A methionine lies in a strand of the target, a DUF971 domain-containing protein from Ignavibacteriota, and offers a flexible, nonpolar side chain to the binder, a 124-residue nanobody. Structures and outcomes alike come from computation on the interface, not from experiment.

Target sequence: MNISPVKINIKDSRYLCINWDDGSESMLQLANLRKSCPCASCVAEKLNKPATYIPLLASAQLTIKDIKMVGNYAIQLVWQDEHDTGIYTFDKLKEGEY

Starting nanobody: EVQLVESGGGLVRAGGSLRLSCAASLRSSDIRIVSMGWFRQDPGKEREFVAAIDGRGTSTSYPDSVKGRFTISKDNARNAVYLQMNNLKPEDTAVYYCAVIVLYDSSREYYFYWGQGTQVTVSS

This is the structural model for those sequences.
């Protein structure tokens, strides 16, 4: 897919807001992005937990430190607790799959 | 606002080298460069990522298709990024676009900007 963000900002310390190049917008909860981090470590951790497990996340785990471009298809979120291995694809971000 | 100027494209034989340049002009001291990169696209095809470097110039990223052949670097003094392309192949033929992510310090907003592109043609 050739969709790309034009603008990204954090709103109310809770939401990652993305304006896309097709004029649409996304508003995604930071807590959901962190809980659904797609990196290998996070995916493996979730597979070892029951489906009803709800993680308790500290403030630093829910605060964005930086955002990096990954290819033409994703961003990497860097969290204040230095977790930075999650690669979030534009397709999934736009569709709200996180 | 940000303006990007690409240069360095052209025609080269397979196995040759080219160096692309991209300079960013920032209109305000409120704007910091977070990342710069290169993308490429042929007409009718999807845009392909080629290389990225962070604003400090210390972290780089490449897809497997160019890793080991292409090198991105940054000129700390000029807000410029370079793409050294070695051992070029006909499949590297494309329009190459410079891209930048900036952060507006006062609003804490990230913006993505794209250059107009420069043609690279690799002949057999």

Numbering runs sequentially along each chain and follows no antibody scheme. The methionine is target Met69. At the start, nanobody framework residues meet it and the neighbouring loop, while the CDR3 loop forms backbone hydrogen bonds with target Val6 and Ile8. All edits are in the nanobody. Each mutant is built on and compared with the reference, the best design up to that point.

## Mutant 1: V34I and Y111S

Val34 in CDR1 grazes target Asp66 and Ile67, and Tyr111 in CDR3 rests against target Lys7. The double mutant is predicted to bind less tightly than the reference. Its placement is uncertain. Serine may be too short to cover Lys7, but the two edits cannot be separated.

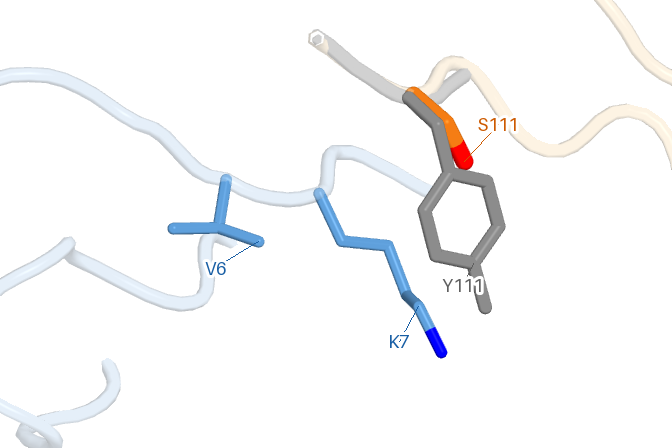
Y111S beside target Val6 and Lys7, with the old side chain gray, the new one orange and target residues blue. Only one of the repeated predictions is pictured each time, with dashes for its possible hydrogen bonds; the text counts only contacts that most of the models share.

## Mutant 2: F112L

Phe112 in CDR3 contacts target Pro5, Val6, Ile8 and Met69, and its backbone hydrogen-bonds to that of Val6. F112L is a far worse binder by prediction, with no reliable bound structure. Leucine is also hydrophobic, but probably cannot span this patch as a flat ring does.

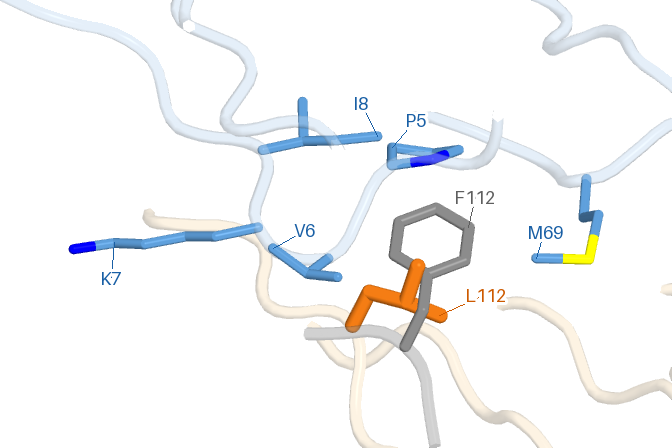
F112L with target Pro5, Val6, Lys7, Ile8 and Met69.

## Mutant 3: E109D and Y110H

In CDR3, Glu109 lies against target Lys7 and Asn9 and forms a salt bridge with the lysine. Tyr110 contacts target Ile8 and Ile67 and pairs backbones with Ile8. Together the edits loosen the predicted hold on the target, and the new contacts are unresolved. Aspartate's shorter reach or histidine's smaller, more polar ring could be responsible.

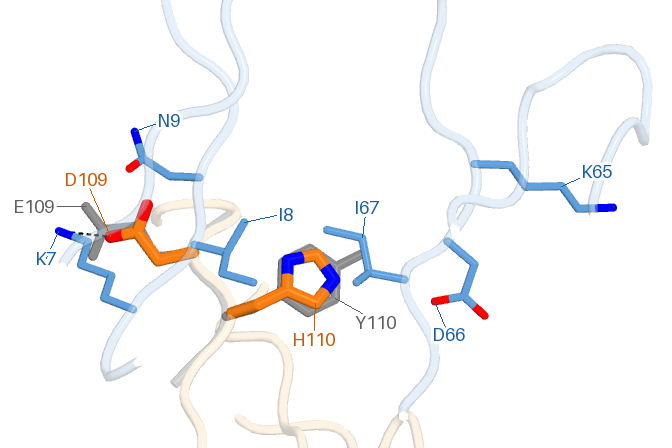
E109D and Y110H with target Lys7 to Asn9 and Lys65 to Ile67.

## Mutant 4: F112M

Methionine replaces the ring that covers target Pro5, Val6, Ile8 and Met69. The modelled complex is less tight than the reference, and its geometry is in doubt. A flexible chain seems a poor substitute for a broad, rigid face.

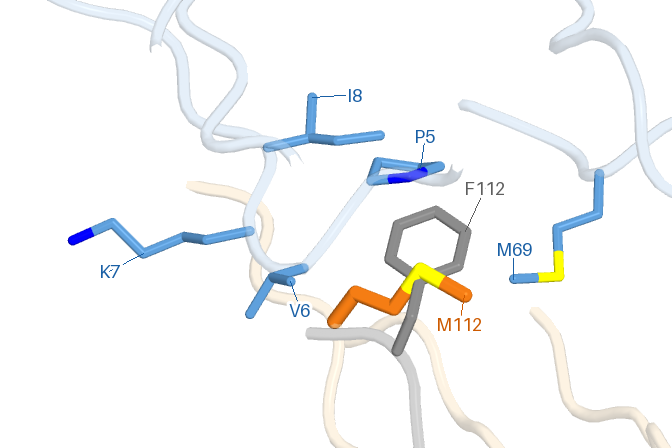
F112M with target Pro5 to Ile8 and Met69.

## Mutant 5: S35Y

Ser35 in CDR1 has no consistent contact with the target. S35Y is predicted to be a better binder and becomes the reference. Tyr35 reaches target Met69, while framework Phe39 loses its contact there. Aromatic rings sit well against methionine, and this one probably fills space that serine leaves open.

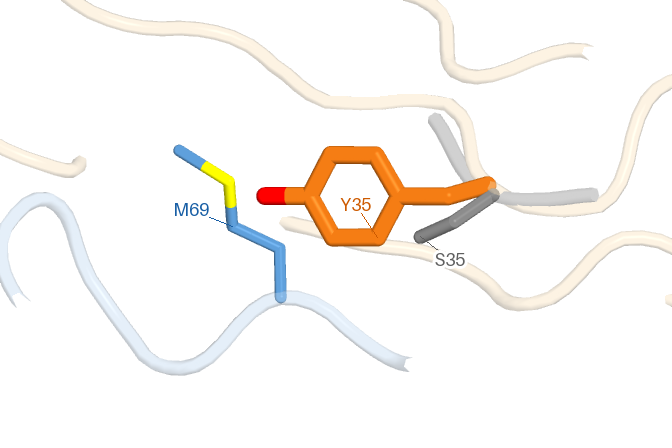
S35Y beside target Met69.

## Mutant 6: I101L

Ile101 in CDR3 leans against target Met69. The change to leucine makes the computed hold much looser, and no dependable placement emerges. The two residues are isomers, so shape probably matters here, perhaps isoleucine's branch next to the backbone.

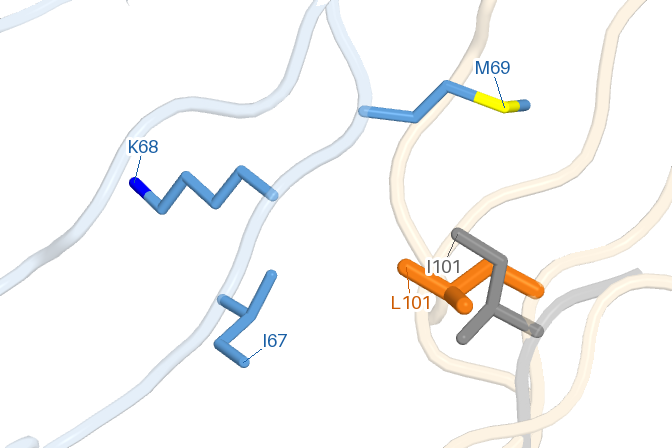
I101L with target Ile67, Lys68 and Met69.

## Mutant 7: R108Y and Y110R

In the reference, Arg108 in CDR3 hydrogen-bonds to the backbone of target Lys65. Tyr110 has a hydrogen bond to target Asp66 alongside its Ile8 and Ile67 contacts. This mutant is expected to bind far less tightly, and cannot be positioned with confidence. A charge among the isoleucines may be costly, although R108Y could also contribute.

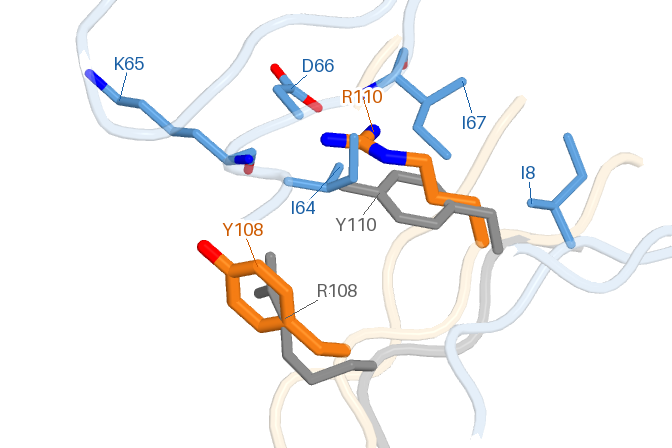
R108Y and Y110R, laid onto the reference's pose, with target Ile8 and Ile64 to Ile67.

## Mutant 8: R108L and Y110W

The same residues change, Arg108 at the backbone of target Lys65 and Tyr110 against target Ile8, Asp66 and Ile67. The result is a better predicted binder, and both edits are carried forward. Trp110 keeps the backbone bond to Ile8 and contacts Ile8, Ile64, Asp66 and Ile67, while Leu108 brushes target Ile8, Asn9 and Ile10. More nonpolar surface plausibly suits this isoleucine cluster, but this comparison credits only the pair.

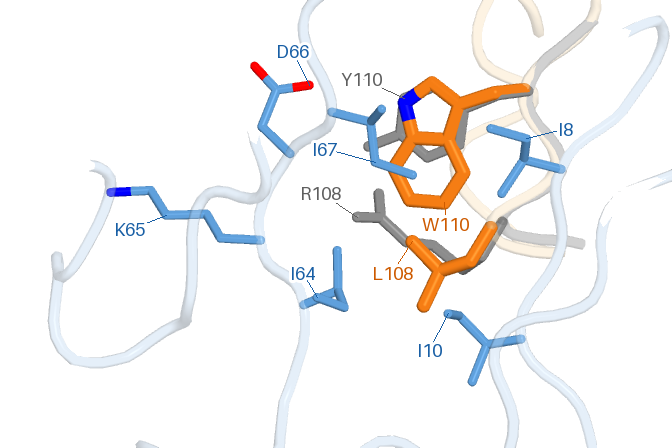
R108L and Y110W with target Ile8, Ile10 and Ile64 to Ile67.

## Mutant 9: I101Y and Y111R

Ile101 touches target Met69, and Tyr111 both lies along target Lys7 and hydrogen-bonds to it. The predicted effect is a much looser hold, with no trustworthy model of the complex. Tyrosine may crowd Met69, arginine may repel Lys7, or both.

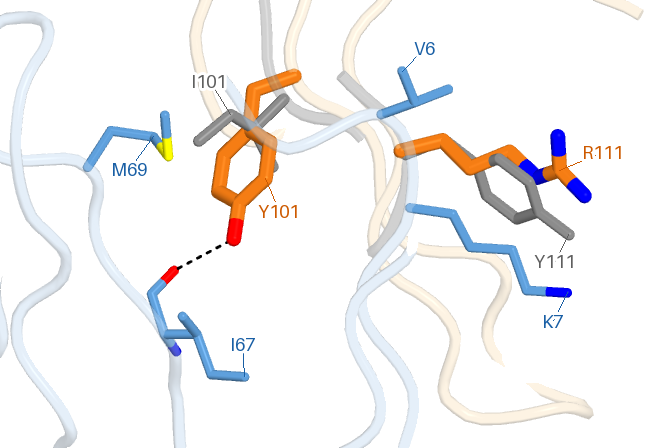
I101Y and Y111R with target Val6, Lys7, Ile67 and Met69.

## Mutant 10: F112M

This edit recurs on a reference carrying Tyr35, Leu108 and Trp110, where Phe112 still covers target Pro5, Val6, Ile8 and Met69. The mutant is computed to bind far less tightly, again without a settled placement. The gains elsewhere apparently do not make the ring dispensable.

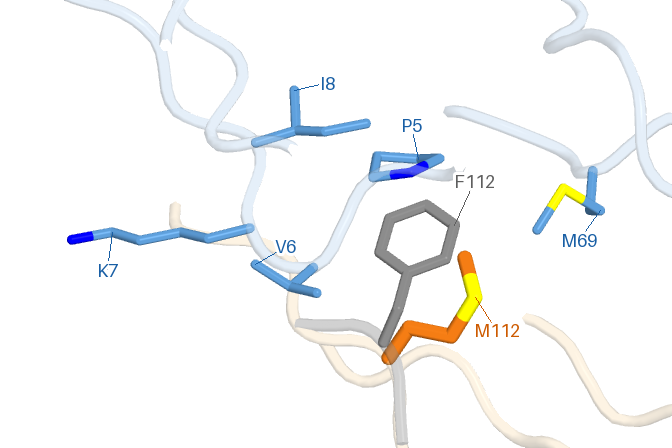
F112M among target Pro5, Val6, Lys7, Ile8 and Met69.

## Mutant 11: Y111D

Tyr111 offers target Lys7 a ring to lie against and a hydrogen bond. Y111D is a far worse binder in the calculation, and its contacts cannot be assigned. Aspartate could in principle pair with lysine, so the result suggests that opposite charge does not replace the ring's surface.

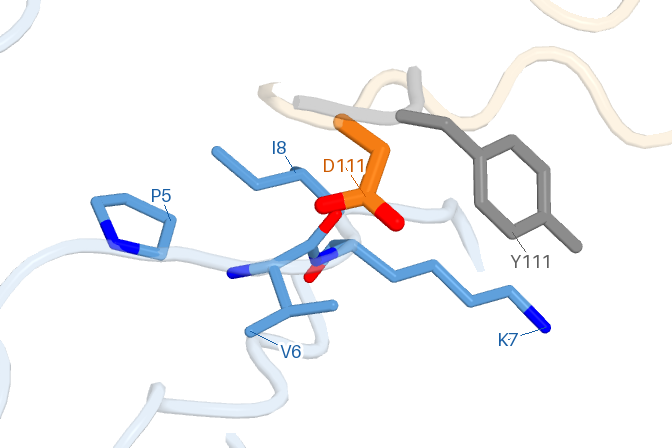
Y111D, laid onto the reference's pose, with target Pro5 to Ile8.

## Mutant 12: V34S

Val34 makes no lasting target contact in this reference. Serine tightens the predicted hold, and the mutant becomes the reference. Ser34 hydrogen-bonds to the backbone of target Ile67. Target Lys68 also joins the interface, touching Tyr35 and Ile101 and forming a salt bridge with nanobody Asp54. A small polar residue may let CDR1 settle closer to this strand.

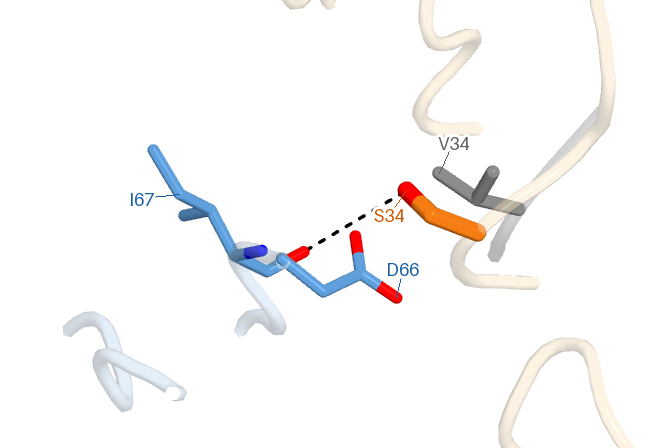
V34S beside target Asp66 and Ile67.

## Mutant 13: W110Y

Trp110 spreads over target Ile8, Ile10, Ile64, Asp66 and Ile67, with hydrogen bonds to Asp66 and the Ile8 backbone. Returning it to tyrosine is predicted to make binding far less tight. Both hydrogen bonds survive, but packing shrinks to Asp66 and Ile67, and Asp54 and Ile101 lose target Lys68. This single edit isolates tryptophan's value, which probably lies in its larger nonpolar face.

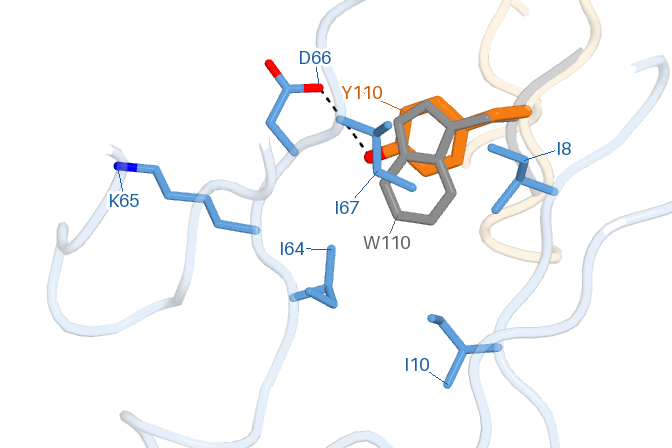
W110Y with target Ile8, Ile10 and Ile64 to Ile67.

## Mutant 14: I101L and Y111R

Ile101 now contacts target Lys68 and Met69, and Tyr111 retains its packing and hydrogen bond with target Lys7. The pair gives a far worse predicted binder. Leu101 only skims Ile67 and Met69, and Arg111 touches Lys7 with like charges close together. Tyr35 loses Lys68 and Phe39 loses target Met69 and Gly71, though framework Phe49 gains target Asn72. Poorer fit and repulsion may both contribute.

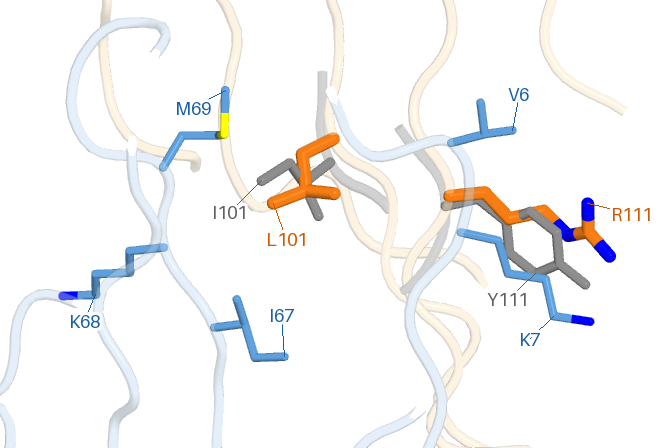
I101L and Y111R with target Val6, Lys7 and Ile67 to Met69.

## Mutant 15: I101Y and W110Y

Ile101 sits against target Lys68 and Met69, and Trp110 covers the target's isoleucine cluster. With both changed to tyrosine, the modelled hold is much looser. Tyr101 contacts Ile8 and Met69 but not Lys68, and Tyr110 gives up Ile10 and Ile64. Tyr35 again loses Lys68, and Phe39 loses Met69 and Gly71. New contacts, including hydrogen bonds from Tyr110 and Tyr35 to the target backbone at Ile67 and Gly71, apparently do not compensate. W110Y is very costly alone, so the share of I101Y is unclear.

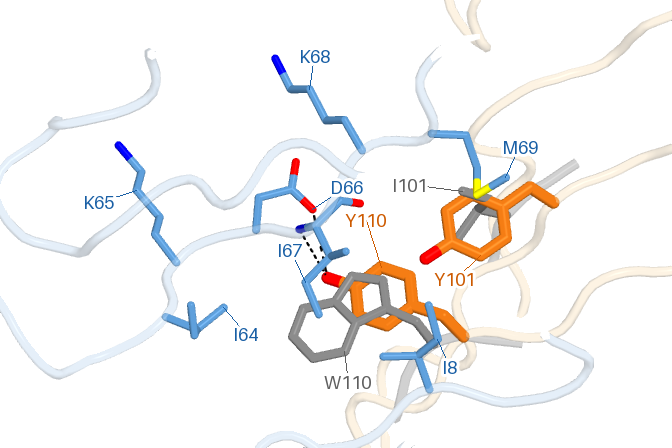
I101Y and W110Y with target Ile8 and Ile64 to Met69.

## Mutant 16: A52Y

Ala52 in CDR2 has no regular contact with the target. The A52Y complex is predicted to be tighter and becomes the reference. Tyr52 only grazes target Lys68, and the Asp54 salt bridge disappears, so direct contacts do not explain the gain. The effect may be indirect, as Ser34 gains a hydrogen bond to target Asp66 and another, through its own backbone, to Lys68.

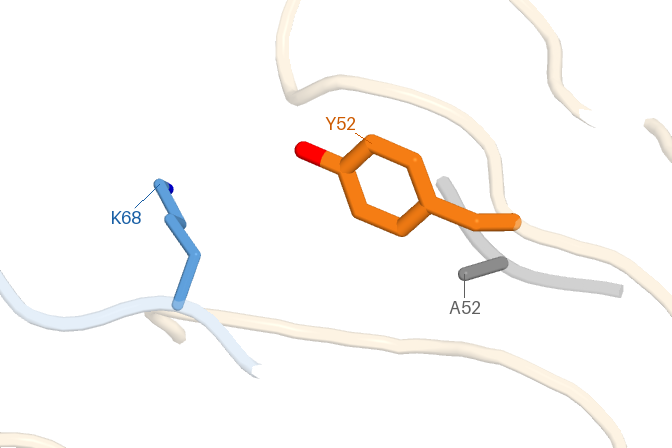
A52Y beside target Lys68.

## Mutant 17: Y111L

Tyr111 lies along target Lys7. Y111L is predicted to be a worse binder. Leu111 still touches Lys7, but Ser34 loses its hydrogen bond to target Asp66. The aromatic ring may support the lysine, and the overall seating of the nanobody, better than an aliphatic side chain does.

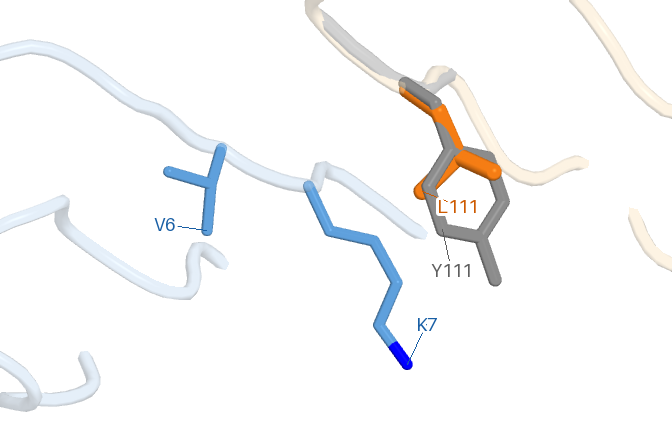
Y111L beside target Val6 and Lys7.

## The final design

The best design is mutant 16, which carries V34S, S35Y, A52Y, R108L and Y110W. It is predicted to bind far better than the starting nanobody, and its interface is modelled with confidence.

Final sequence: EVQLVESGGGLVRAGGSLRLSCAASLRSSDIRISYMGWFRQDPGKEREFVAYIDGRGTSTSYPDSVKGRFTISKDNARNAVYLQMNNLKPEDTAVYYCAVIVLYDSSLEWYFYWGQGTQVTVSS

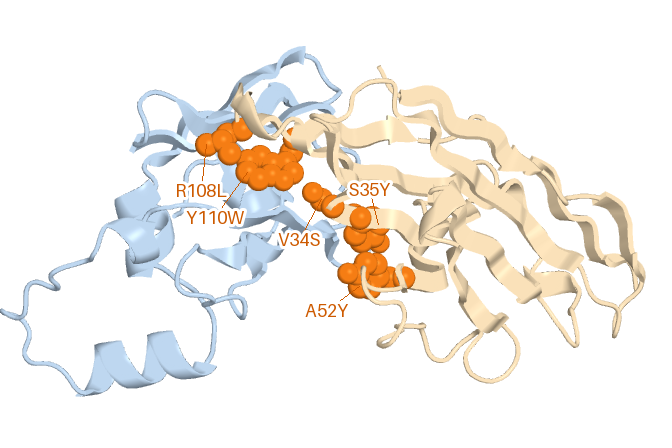
The whole final complex, with the target pale blue, the binder pale orange and side chains that differ from the start as orange spheres.

The predictions favor a CDR3 that pairs its backbone with target Val6, Ile8 and Ile10 and covers the adjoining nonpolar surface. That means tryptophan at nanobody position 110 for the isoleucine cluster, with leucine at 108 beside it, and phenylalanine at 112 for target Pro5, Val6, Ile8 and Met69. Target Lys7 is best met by tyrosine at 111 and a salt bridge from Glu109, although the latter is never changed alone.

On the other strand, the predictions favor isoleucine at 101 and tyrosine at 35 against target Lys68 and Met69, serine at 34 for hydrogen bonding, and tyrosine at 52 nearby. Framework Phe39, Glu46, Arg47, Phe49 and Trp114 complete the interface but are untested. The changes to avoid, by these predictions, are a smaller ring at 110, an aliphatic side chain at 112, and replacing Ile101 or Tyr111, even with a residue as similarly hydrophobic as leucine.